# Redesigning a minibinder for the ribosome maturation factor RimM

Target, RimM from Eubacteriales: MEKKILIGRVTKPFGITGEIKIESYSGFYDRFEKLETIYLDNELFTIKNVKHKERMTMLKLKECDSRNDAEALVGKKIYMTEKDLLELSEDEFYVRDLIGMEVEDGGEIIGKVKDVLTDRPQDLYVVELSDDRNIMIPAVKEFIKEIDTENKKIRVELIEGMR

Starting binder: QRRVRIASGLYGRFAAELVKFAIENGISPDILIEFIARLAREFEEYGLEDNEDAAEELLEALFEEMEEYR

The predicted pose of the binder on its target:
Amino acid sequence: MEKKILIGRVTKPFGITGEIKIESYSGFYDRFEKLETIYLDNELFTIKNVKHKERMTMLKLKECDSRNDAEALVGKKIYMTEKDLLELSEDEFYVRDLIGMEVEDGGEIIGKVKDVLTDRPQDLYVVELSDDRNIMIPAVKEFIKEIDTENKKIRVELIEGMR
Amino acid sequence: QRRVRIASGLYGRFAAELVKFAIENGISPDILIEFIARLAREFEEYGLEDNEDAAEELLEALFEEMEEYR
């Protein structure tokens, strides 16, 4: 049996073409946009489209084409696979867990995470250096090599001159 | 609670090369990093993530322009 992770619940139909309103338990705003498939209880469905409207999230599923189809899904729990979670989560971290983490470059602790800026298309780490200067590091694999939340350390590889 | 993702793929390589070029040419990386972060949307919107040749041509064109203003 493939292990599944609870990420939400179907609350009600939306419209007449089979859209469903859901309650998300995920801490990621765009979780459903990143998934191609989900389970509703034990049945696999394909996500065609995700809409956000105010505080509501609606899904259009390939297999759900009418309001009657959508009504049959109300109350079902929404799951993602452990495989999908591992693929998504190895590069996803809570901002609150990153604040205060020590930053290591070339084996040297250079400072700590002061903030993470998420109000732009590419997230930026703000690192306060030991001399109280701040630098910004794009949240990309070329710079961010390892995040160890257990030991509260981030290993980076910076270009000479970035710090 | 908000989460941050560590991006992988062609955009990250593009960003790293621009930062490297800025430092090699005496350009403040902080200013460029802010600019690069805004470009991430355009990079995706114009399909550059799936077209390495186009992304490399853009990178070289940016290098040539930046060298003129050094």

All structures and binding effects described here were computed, not measured.

## I to G at position 33

The binder's I33, in its second helix, lay against target residues L124, M136 and P138. Replacing it with glycine increased predicted affinity greatly, and the mutant became the reference.

G33 made no lasting contact, but the interface shifted around it. The binder's Y11 gained a hydrogen bond to target Q122, and its I36 and A37 picked up Q122 and P121, respectively. Contacts with target V140, I159 and M136 were lost elsewhere. Removing the bulky side chain may have let the helices settle more comfortably.

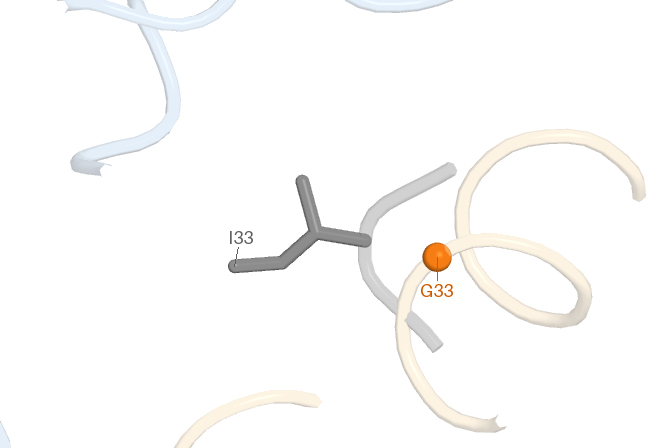
I to G at position 33, with the old binder overlaid on the new pose; old side chains are gray, new ones orange and target residues blue, though none is close enough to draw here. These views use one predicted model apiece and draw its polar contacts as dashes; the text goes by what most predictions agree on, which may be fewer bonds.

## R to H at position 3

On the binder's short strand, R3 formed a salt bridge with target E92 and rested on Y94. Histidine was predicted to be deleterious and was not kept.

H3 touched target F28, E92 and Y94 without forming the bridge. That was a visible difference, but not necessarily the cause.

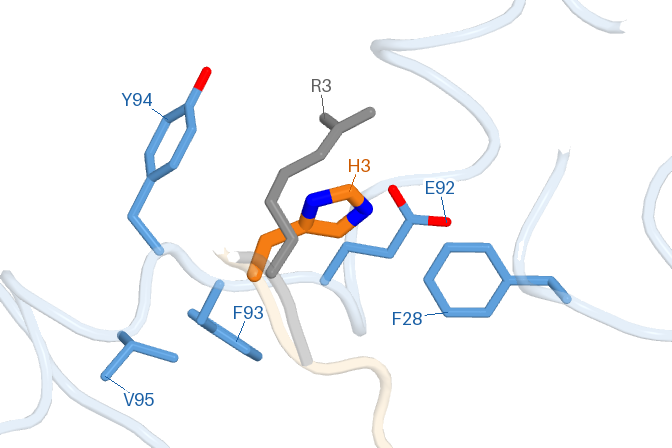
R to H at position 3, near target F28, E92 and Y94.

## K to R at position 20

K20, in the binder's first helix, leaned on target I159. With arginine, predicted affinity increased, making this mutant the reference.

R20 touched the same residue, while the binder's R3 gained contact with target F28. Arginine keeps the positive charge and offers a broader, flatter tip, which may suit this site, although the contacts did not settle the matter.

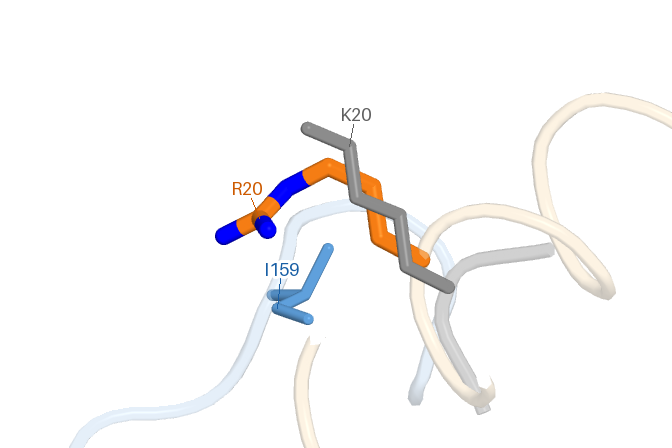
K to R at position 20, beside target I159.

## A to E at position 7

A7, in the loop after the binder's strand, made backbone hydrogen bonds with target A139 and K141. Glutamate lowered predicted affinity, so alanine stayed.

The backbone bonds survived, and the new side chain found no partner. A larger, charged group was probably awkward where the two backbones ran so close.

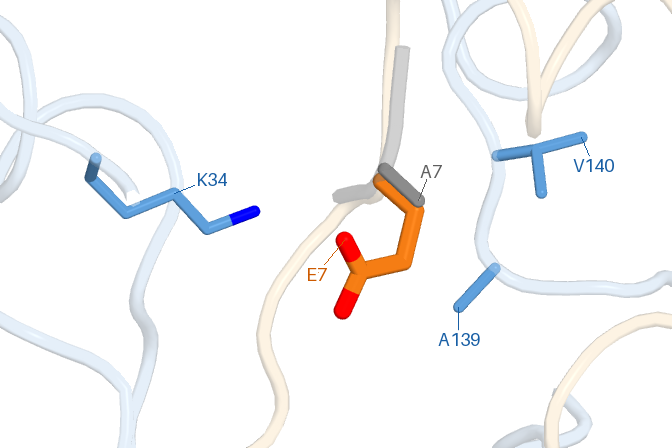
A to E at position 7, near target K34, A139 and V140.

## R to A at position 41

R41, in the binder's second helix, lay against target P121. The change to alanine was predicted to be deleterious, and the reference stood.

A41 no longer held contact with the target. A methyl group was likely too short to cover the proline ring.

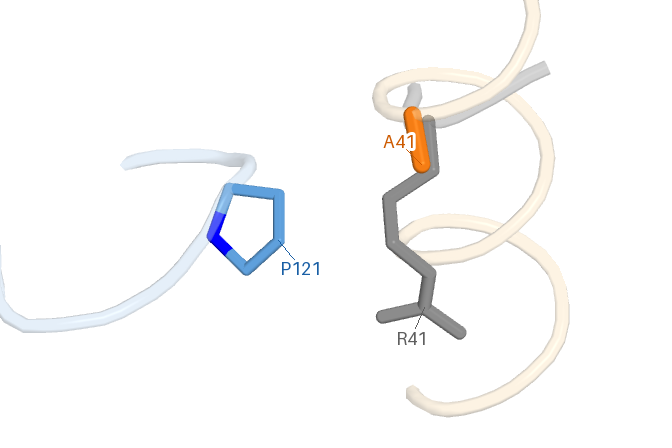
R to A at position 41, with target P121.

## R to M at position 20

The reference's R20 touched target I159. Predicted affinity fell sharply with methionine, which was discarded.

M20 still reached I159, though on the strand the binder's R3 lost target F28 and its V4 lost packing against F93. Since both lysine and arginine did better, a positive charge may matter here, perhaps because target E160 is nearby. No salt bridge was seen to support that idea.

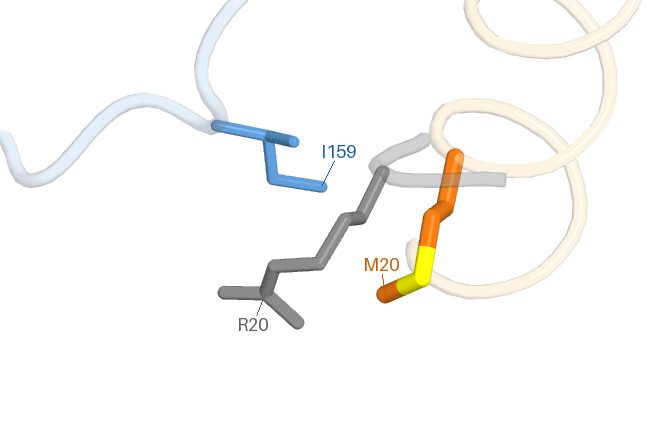
R to M at position 20, next to target I159.

## V to T at position 4

The binder's V4 made a backbone hydrogen bond with target F93 and nestled against F93, V116 and D123. Threonine brought a large increase in predicted affinity and was carried into the reference.

T4 kept the backbone bond, touched target F93, V95 and V116, and formed a hydrogen bond with D123. The binder's I6 meanwhile lost target Y125 and A139. Threonine has nearly valine's shape but swaps a methyl for a hydroxyl, which likely gave the aspartate a polar partner while preserving the fit.

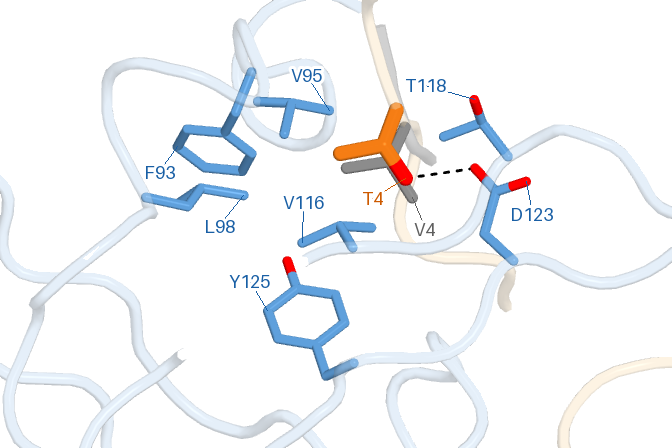
V to T at position 4, among target F93, V95, V116 and D123.

## R to H at position 3, in a different background

In this reference, the binder's R3 rested on target F28 and Y94, with no salt bridge. Histidine was now predicted to be neutral, and arginine was retained.

H3 touched the same aromatic residues, so it apparently could do what arginine did in this pose. A change's effect can depend on the rest of the design.

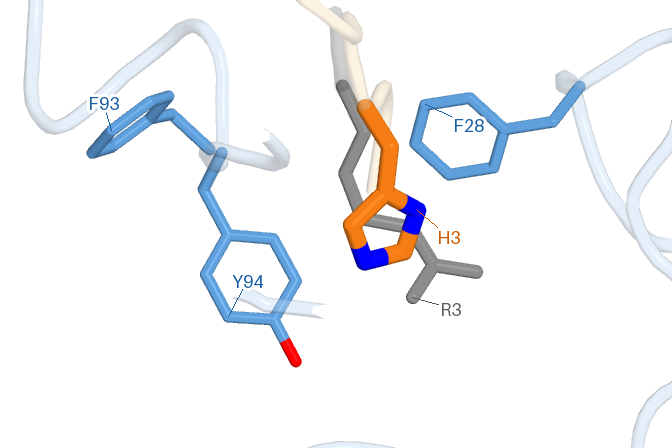
R to H at position 3, beside target F28, F93 and Y94.

## R to E at position 41

The binder's R41 still contacted target P121. Reversing its charge left predicted affinity essentially unchanged, and the reference stayed.

E41 also lay against P121. Together with the alanine mutant, this suggested that reaching the proline mattered more than the sign of the charge.

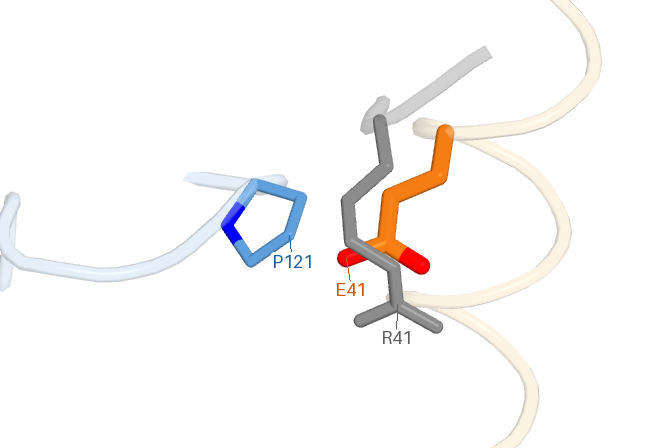
R to E at position 41, facing target P121.

## A to V at position 15

A15, in the binder's first helix, only grazed target V140. Valine was predicted to be beneficial, and this mutant took over as the reference.

V15 pressed against target P138 and V140, and the binder's R3 regained its salt bridge with E92. The extra methyl groups probably filled spare room over a hydrophobic patch.

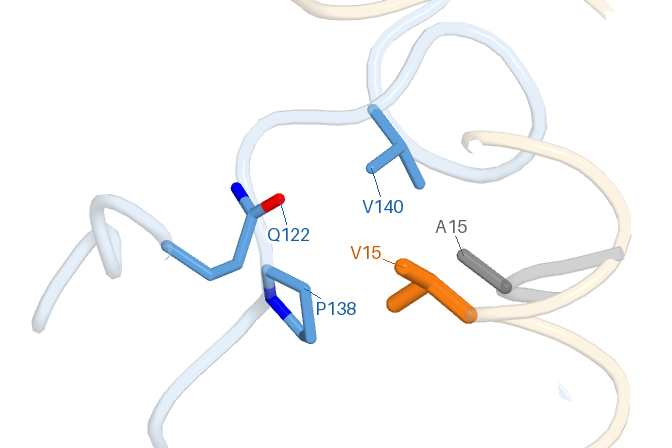
A to V at position 15, with target Q122, P138 and V140.

## Q to Y at position 1

At the binder's N-terminus, Q1 brushed target Y94 and R96. Tyrosine made no real difference to predicted affinity and was not adopted.

Y1 settled against R96, but contact at a presumably mobile chain end may be worth little.

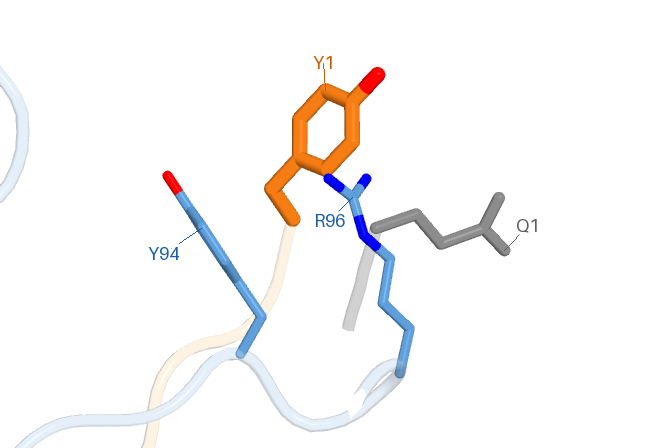
Q to Y at position 1, near target Y94 and R96.

## D to A at position 50

D50 sat in a binder loop without any persistent target contact. The alanine mutant was predicted to be neutral, leaving the reference in place.

A50 stayed clear of the target too, which probably explained the indifference.

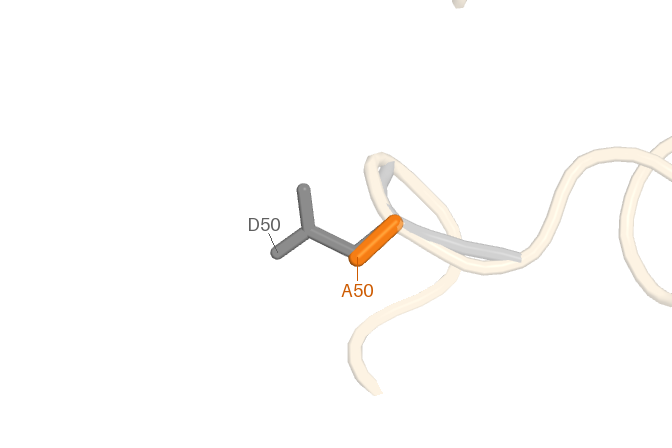
D to A at position 50, with the old binder overlaid on the new pose and no target residue near enough to draw.

## R to M at position 5

R5, on the binder's strand, touched target D91 and formed a salt bridge with E92, but also sat near the positively charged K34. Predicted affinity held steady with methionine, so R5 remained.

M5 lay against target K34 and E92. Losing an attraction and a repulsion together may have roughly cancelled out.

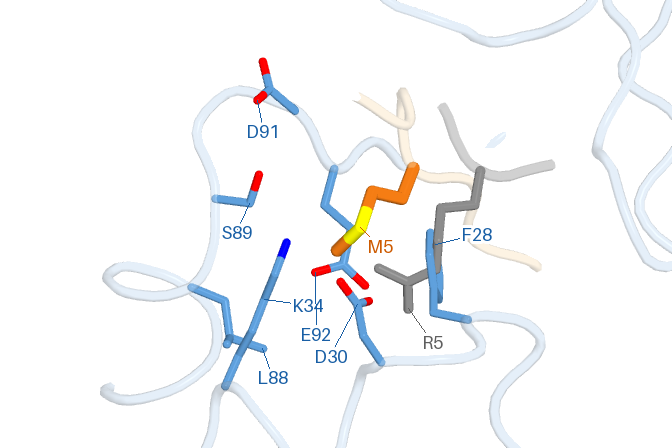
R to M at position 5, near target K34, D91 and E92.

## R to K at position 3

The binder's R3 now touched target E92 and Y94 and was salt-bridged to E92. Lysine was predicted to be neutral and was not carried forward.

K3 kept the packing but not the bridge. The bridge therefore seemed dispensable, and its loss alone was an unlikely explanation for the first histidine result.

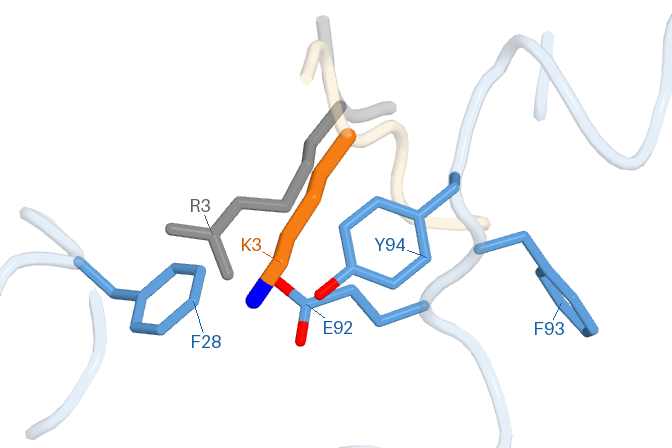
R to K at position 3, alongside target E92 and Y94.

## G to K at position 12

G12, in the binder's first helix, made only glancing contact with target V140 and E142. Lysine was predicted to be strongly deleterious, and glycine stayed.

K12 touched target V140, K141 and E142, while the binder's R13 lost E142. Contacts shifted further away too, with the binder's R5 bridging to target D30 and approaching the like-charged R31. A long side chain probably crowded the spot where the helix met the target's loop, disturbing the pose despite the added contacts.

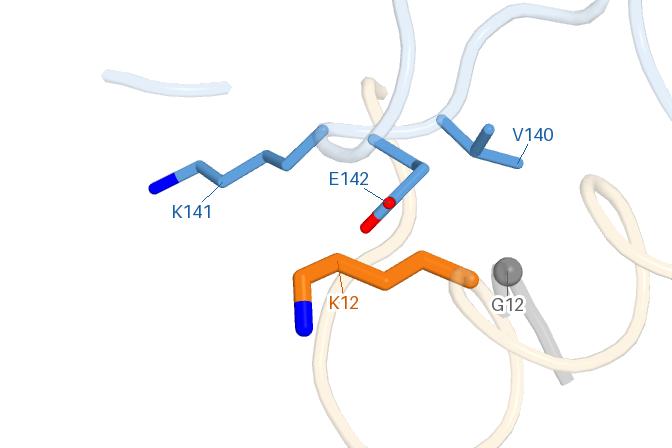
G to K at position 12, against target V140, K141 and E142.

## A to P at position 7

The binder's A7 was hydrogen-bonded through its backbone to target A139 and K141. With proline, predicted affinity decreased, and the reference was unchanged.

P7 kept the bond to K141 but lost the one to A139. Proline has no backbone NH to donate, which likely accounted for the loss.

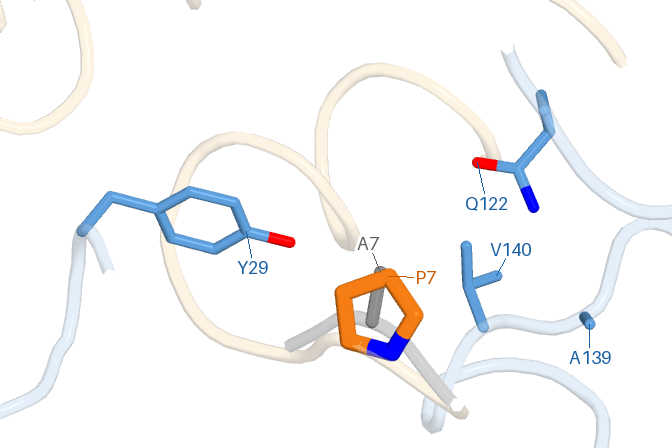
A to P at position 7, with the old binder overlaid on the new pose, near target A139 and V140.

## T to I at position 4

The binder's T4 hydrogen-bonded to target D123 and the F93 backbone, and touched F93, V95 and V116. Isoleucine reduced predicted affinity, so threonine was kept.

I4 retained the backbone bond and contacted target L98, V116, D123 and Y125, but could not hydrogen-bond to D123. The binder's I6 regained target Y125 and A139, while its R2 lost a salt bridge to D115 and a hydrogen bond to the V116 backbone. As with valine, hydrophobic packing seemed a poor substitute for the hydroxyl.

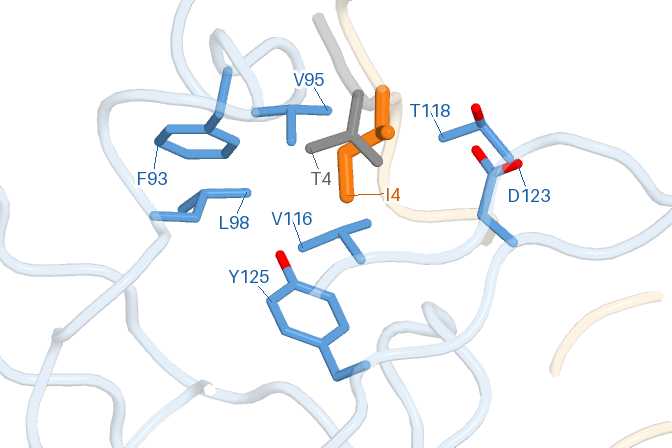
T to I at position 4, surrounded by target L98, V116, D123 and Y125.

## The resulting design

The best design combined T4, V15, R20 and G33. Its predicted affinity was far higher than the starting binder's, and its interface was modelled with confidence.

Final binder: QRRTRIASGLYGRFVAELVRFAIENGISPDILGEFIARLAREFEEYGLEDNEDAAEELLEALFEEMEEYR

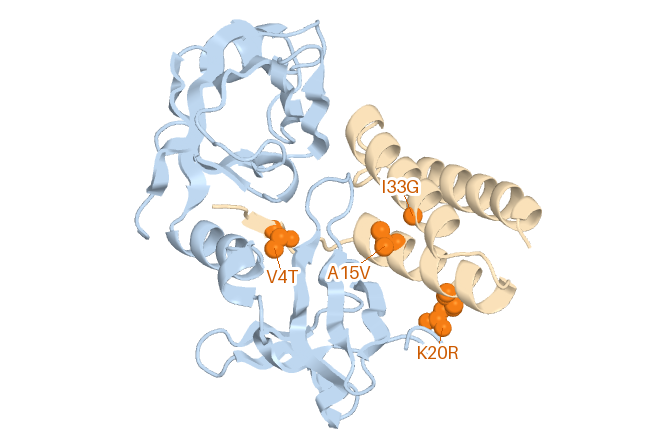
The whole final complex, with the target pale blue, the binder pale orange and the changed side chains as orange spheres.

## What RimM wants from a binder

The predictions favor a binder whose backbone pairs with the target: positions 2, 4 and 6 with target V95, F93 and D91, and position 7 with A139 and K141. Position 4 does best with a small hydroxyl side chain facing target D123, and position 7 with alanine rather than glutamate or proline. The binder's I6, never varied, adds packing against target F93, V140, I144 and I147.

Along the first helix, the models prefer glycine at 12, a compact hydrophobe at 15 over target P138 and V140, and a positive residue, preferably arginine, at 20. The binder's A16, V19 and I23, also untested, cover the patch around target F143, I159 and M162. In the second helix, glycine is favored over isoleucine at 33, and position 41 seems to need enough length to reach target P121.

Binder positions 1, 5 and 50 tolerated the changes tried, and position 3 mostly did. The changes most worth avoiding, by these predictions, are a long side chain like lysine at 12 and an uncharged one like methionine at 20.